The binder covers a patch on the phosphatase domain of a polynucleotide kinase (PNKP) from Enterobacterales. This surface runs from the target's N-terminus across several loops to the side of a helix, mixing hydrophobic side chains with charged ones. The binder, an 85-residue minibinder, meets it mainly with its first helix.

Target sequence: MDVIIFDLDGVICDNSHRSHLVPPREVQHINESWHAFVSECVNDKAIGAGVEFYKAMNKAHYTVILTSRQENFRESTVKWLSDNVGLEVPSTELFMRPHDVSCPPSQYKADVVRKILAGGHNILFAVDDDPSVCAALNALGVHTFTPSTICASLSNS

Starting binder: GKYSGKSKDALEWRLEMFVIQIEFGSVKGDSSKVQEAKEVADELAKFGKSDVAKAALRSLRELAAANPDMGKKLKELLAKLKAIA

Here is the predicted structure of the unmutated complex.
């Protein structure tokens, strides 16, 4: 199947309003330290261009949302997608980070992509804003697009 | 429900994506994925036998044998896949 892969944070949803909930650096390796930060995802703003791009691709192709958000936030993530994108994303097409996985997002996402490729599927491209993820997927032969941050520079005052 | 009217290929795609998620051990504590996979299997059964369902059955049996708690959660799904394997 022809497949397009979408990251969530920084592509479809804007999490900047919850940046103050990012845990101190010394505890960032502890998954529980992120609970407050991730639980506020219900209040994320939609990235309008990302939402419209996802909807257009989902209409024309098989799509996967591949996020490093932990599985225990699946319900809030699904609710946000329903409310802000207006699509009921099937749970089978929403890949979230298993609770006990501690590897970097780039390794987790590359491992999932490797399984999709091994199933004989063609990945047309992936959309991700993390340079380490893009590099890891490029190493598997997957083309990547990264969203522009033009609005971020204009909002600096 | 929400899988009604989907093509055989679309249903088989979703079953394949479910298998990949289980291989990463991401079913613990999340019954919504298993319930969706059961619904997909029910709709897929309307197309008769499926080689993708046969492959999914084999993969999920191996994972269920390695993890008894997963085997318990997958019991009904495995029965549905066996019927269309």
């Amino acid at each position: 199947m022809d497949v397009i892969i979408f990251d969530l944070d920084g592509v479809i949803c804007d999490n900047s309003h919850r940046s103050h909930l990012v845990p101190p650096r010394e505890v960032q390796h502890i998954n529980e330290s992120w609970h407050a930060f991730v639980s506020e995802c219900v209040n994320d703003k939609a990235i309008g261009a990302g939402v419209e791009f996802y909807k257009a691709m989902n209409k024309a192709h098989y799509t996967v949302i591949l996020t490093s958000r932990q599985e225990n936030f699946r319900e809030s993530t699904v609710k946000w997608l329903s409310d802000n994108v207006g699509l009921e994303v099937p749970s089978t097409e929403l890949f979230m980070r298993p609770h006990d996985v501690s590897c970097p997002p780039s390794q987790y996402k590359a491992d999932v992509v490797r399984k999709i490729l091994a199933g004989g599927h063609n990945i047309l491209f992936a959309v991700d804003d993390d340079p380490s993820v893009c590099a890891a997927l490029n190493a598997l032969g997957v083309h990547t697009f990264t969203p522009s941050t033009i609005c971020a520079s204009l909002s600096n005052s | 429900g929400k899988y009604s009217g989907k093509s055989k290929d679309a249903l088989e795609w979703r079953l394949e994506m479910f298998v990949i998620q289980i291989e990463f051990g991401s079913v613990k504590g999340d019954s919504s994925k298993v319930q969706e996979a059961k619904e997909v299997a029910d709709e897929l059964a309307k197309f008769g036998k499926s080689d993708v369902a046969k492959a999914a059955l084999r993969s999920l049996r191996e994972l269920a044998a390695a993890n008894p708690d997963m085997g318990k959660k997958l019991k009904e799904l495995l029965a549905k896949l066996k019927a269309i394997a």

All structures here are predicted, and every outcome comes from comparing those models, with nothing measured. Each candidate is built on the baseline, the best design up to that point.

The first candidate, W13→R, ranks far worse. In the baseline, W13 on the binder's first helix lies against target M1, V3, Y62, V64 and H121 and hydrogen-bonds to E93. With arginine, the binder has no reliable placement, plausibly because a flexible, charged side chain covers this largely hydrophobic patch poorly.

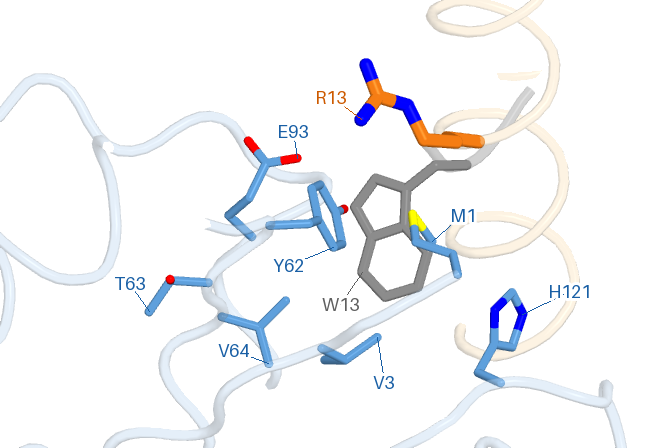
W13→R near target M1, V3, Y62, V64, E93 and H121, with the old side chain gray, the new one orange and target residues blue. Each close-up shows one of several predicted models, with close polar atoms joined by dashes; a bond that most other predictions lack is treated as absent in the text.

Pairing E23→V with E36→Q sends computed binding sharply down. Binder E23 forms a salt bridge with target K115, while E36, on the second helix, touches target P90 and hydrogen-bonds to S91. Valine cannot keep the bridge, and glutamine changes the hydrogen-bonding pattern. The predicted complex becomes uncertain, and either substitution could be responsible.

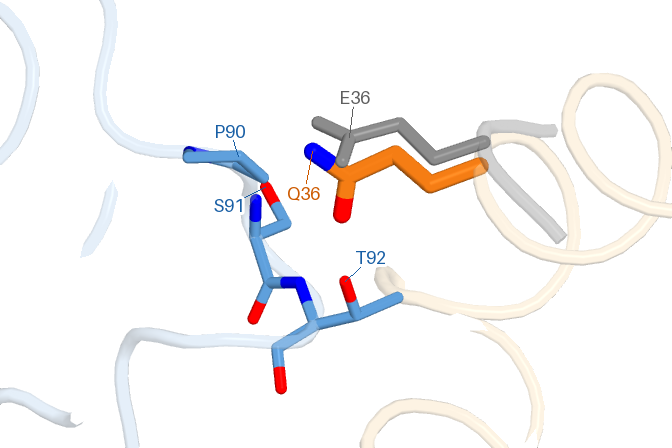
E36→Q beside target P90, S91 and T92, overlaid on the baseline pose.

E62→A leaves the ranking essentially unchanged. This position on the binder's third helix has no consistent target contact with either side chain, which probably explains the indifference. The baseline keeps E62.

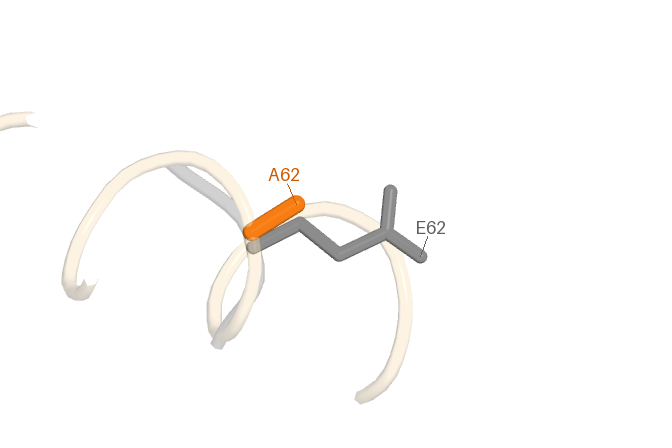
E62→A, with no target residue near enough to draw.

With I20→E, the design ranks far worse. Binder I20, in the first helix, nestles against target F95, K115 and I116. Glutamate might in principle pair with the lysine, but it also puts a charge against hydrophobic side chains. That cost seems to dominate, as no dependable binding mode emerges.

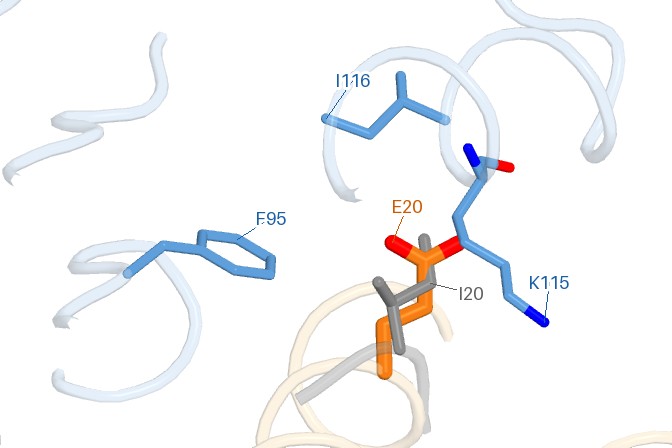
I20→E near target F95, K115 and I116, overlaid on the baseline pose.

D9→E together with I20→P also lowers computed binding steeply. Binder D9 touches target M1, and glutamate lengthens it while keeping the charge. Proline removes the branched side chain facing target F95 and I116 and tends to kink a helix. It is the likelier reason the binder loses its defined position, though the pair cannot prove that.

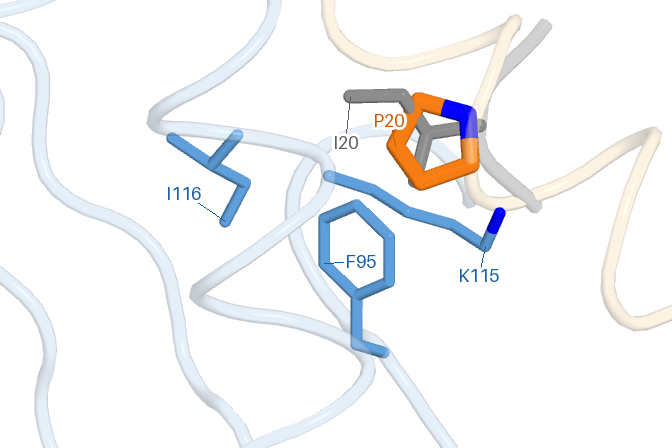
I20→P near target F95, K115 and I116.

The combination of R14→M, I20→P and D30→E ranks far below the baseline. Methionine cannot reproduce the salt bridge from binder R14 to target E93. The binder's loop residue D30, paired with target R74 but close to the like-charged E71, stays acidic. The docking is again uncertain, and the proline prevents a separate reading of the other substitutions.

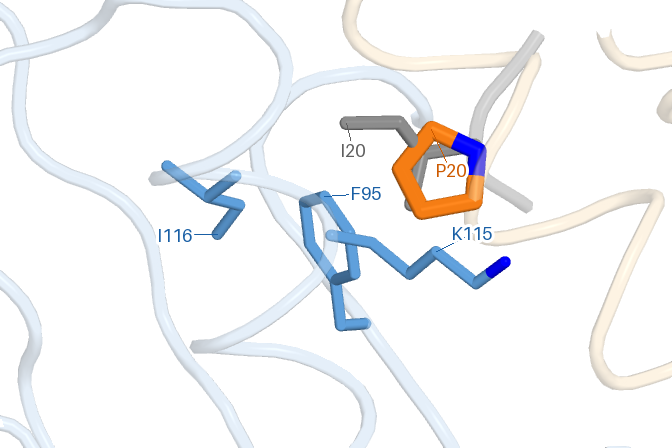
I20→P in the triple substitution, with target F95, K115 and I116.

Computed binding holds about level with E16→Q. Both side chains hydrogen-bond from the first helix to target H121, suggesting that this contact does not need a negative charge. E16 stays.

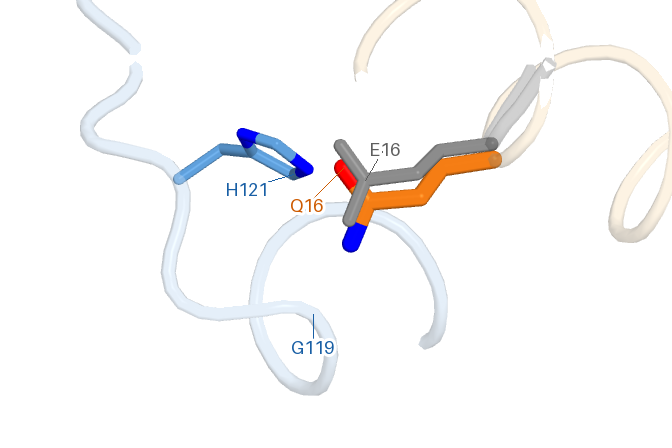
E16→Q beside target G119 and H121.

F18→L ranks better and becomes the baseline. Leucine rests against target T92, as phenylalanine does. Nearby, binder R14 gains contact with T92 but gives up its salt bridge to E93. Binder K33 also stops packing against target R74, and E36 loses its hydrogen bond to the S91 backbone. The smaller side chain may let the helix settle more comfortably, but the contacts do not clearly explain the gain.

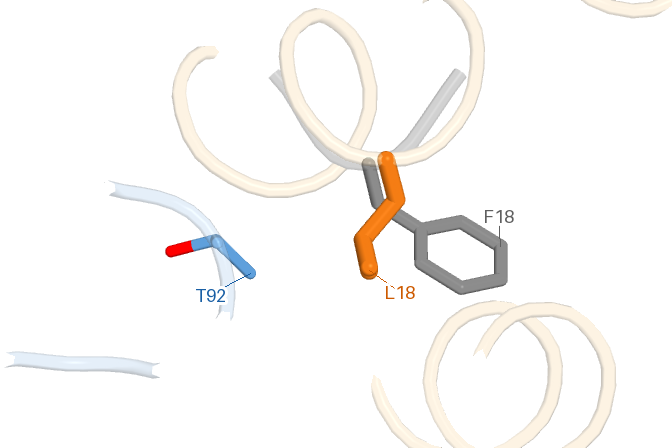
F18→L beside target T92.

On this baseline, W13→R with N67→D ranks far worse. Arginine retains only target M1 from the broad tryptophan footprint. The binder shifts, bringing its M17 onto target Y62 and its R14 away from target P90. Binder loop position 67 has no steady contact in either form, so suspicion falls on position 13, in line with the first candidate.

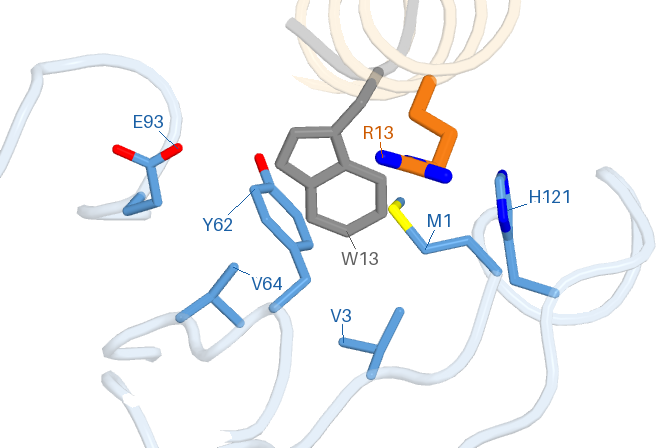
W13→R near target M1, V3, Y62, V64, E93 and H121.

Computed binding goes down with E16→R, S26→K and K33→R. Binder R16 still touches target H121 but loses the hydrogen bond. In the binder's loop, S26 grazes target P98, whereas K26 finds no regular partner. R33, on the second helix, gains a salt bridge to target E71 while remaining near the positive R74. Elsewhere, binder Y3 reaches target Y62 and binder R14 leaves P90. The new bridge apparently does not offset the losses, which cannot be assigned to one substitution.

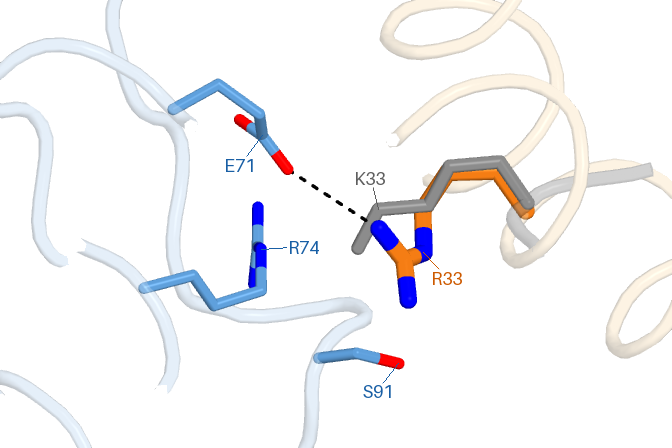
K33→R among target E71, R74 and S91.

The substitution I20→V ranks worse. Valine keeps target F95 and K115 but no longer reaches I116. Since it is also hydrophobic and branched, and only one carbon smaller, the drop suggests that this site needs filling as well as nonpolar chemistry.

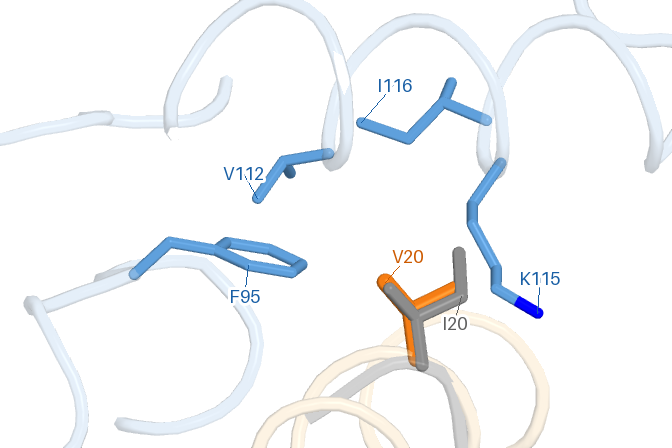
I20→V with target F95, V112, K115 and I116.

Together, W13→R, R14→D and F24→I raise computed binding, and all three enter the baseline. Binder R13 again touches only target M1, while M17 gains target Y62. D14 gives up target P90 but adds a hydrogen bond to its contact with T92. At the end of the first helix, I24 keeps target Y108, V112 and K115 and lets go of D111. Binder Q21 loses its hydrogen bond to the T92 backbone.

No single substitution can take the credit. One possibility is that R13 is unfavorable beside the positive R14 of earlier candidates but well matched with an acidic neighbor.

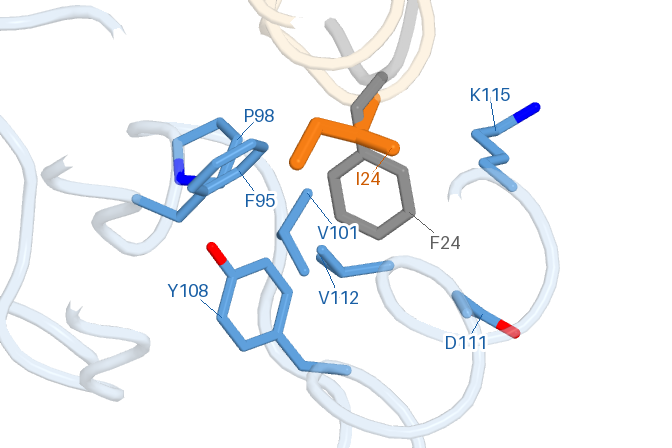
F24→I among target F95, Y108, D111, V112 and K115.

The reversal R13→W ranks far worse. Although arginine touches only target M1, restoring tryptophan leaves the binder without a convincing placement. The preference at position 13 therefore appears to depend on the changes at 14 and 24. Charge balance around binder D14 and target E93 may matter, but the contacts do not establish it.

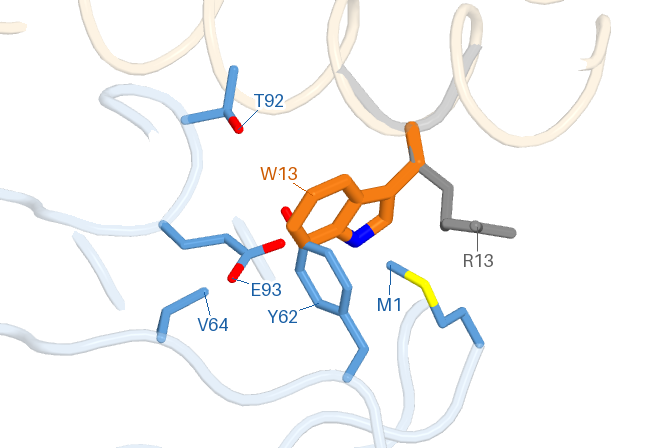
R13→W near target M1, Y62, V64, T92 and E93, overlaid on the baseline pose.

A large fall in computed binding follows I20→A with E23→D. Alanine removes most of the bulk facing target F95, K115 and I116. Aspartate keeps the charge of binder E23 but has less reach for touching and pairing with target K115. The modelled interface becomes unreliable. This fits the valine result, although both shortenings may contribute.

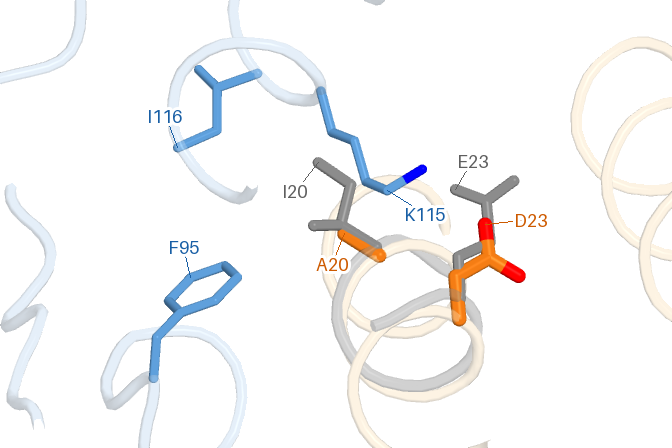
I20→A and E23→D near target F95, K115 and I116, overlaid on the baseline pose.

I24→L with S26→D ranks better, and both are kept. Binder L24 holds target V112 and K115 and exchanges Y108 for D111. D26 replaces the serine's hydrogen bond to target D100 with a packing contact that brings two negative charges close. Because that looks unfavorable, the leucine's shape or helix preference is the more plausible benefit, but neither substitution is tested alone.

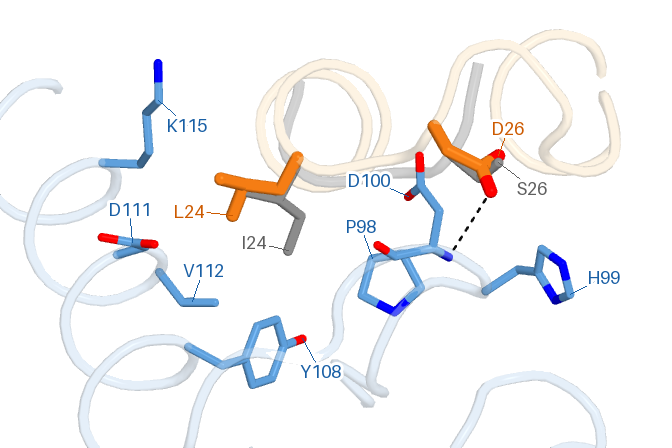
I24→L and S26→D near target P98, D100, Y108, D111, V112 and K115.

This candidate is the best overall. It ranks far better than the start and has a confidently predicted interface, carrying W13→R, R14→D, F18→L, F24→L and S26→D.

Final binder: GKYSGKSKDALERDLEMLVIQIELGDVKGDSSKVQEAKEVADELAKFGKSDVAKAALRSLRELAAANPDMGKKLKELLAKLKAIA

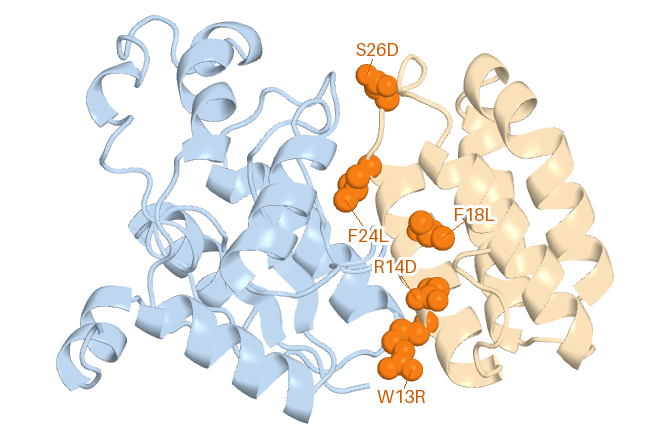
The final complex, with the target pale blue, the binder pale orange and side chains that differ from the start as orange spheres.

For this target, the predictions favor a helix with a hydrophobic center. Binder position 20 gives the clearest signal: isoleucine against target F95, K115 and I116, with smaller, charged or helix-breaking replacements best avoided. Leucine is preferred over phenylalanine at 18, beside target T92, and the best design also has leucine at 24, against V112 and K115. Binder M17 and Q21 add contacts around target F95, though neither is varied.

Around that center, the models support keeping binder E23 paired with target K115, and E36 bonded to S91, although both are changed only in combinations. Position 16 accepts glutamate or glutamine as a hydrogen-bond partner for target H121. Positions 13, 14 and 24 are best treated as a set: tryptophan at 13 is favored alongside R14 and F24, and arginine alongside D14 and I24. The predictions argue against changing position 13 on its own in either setting.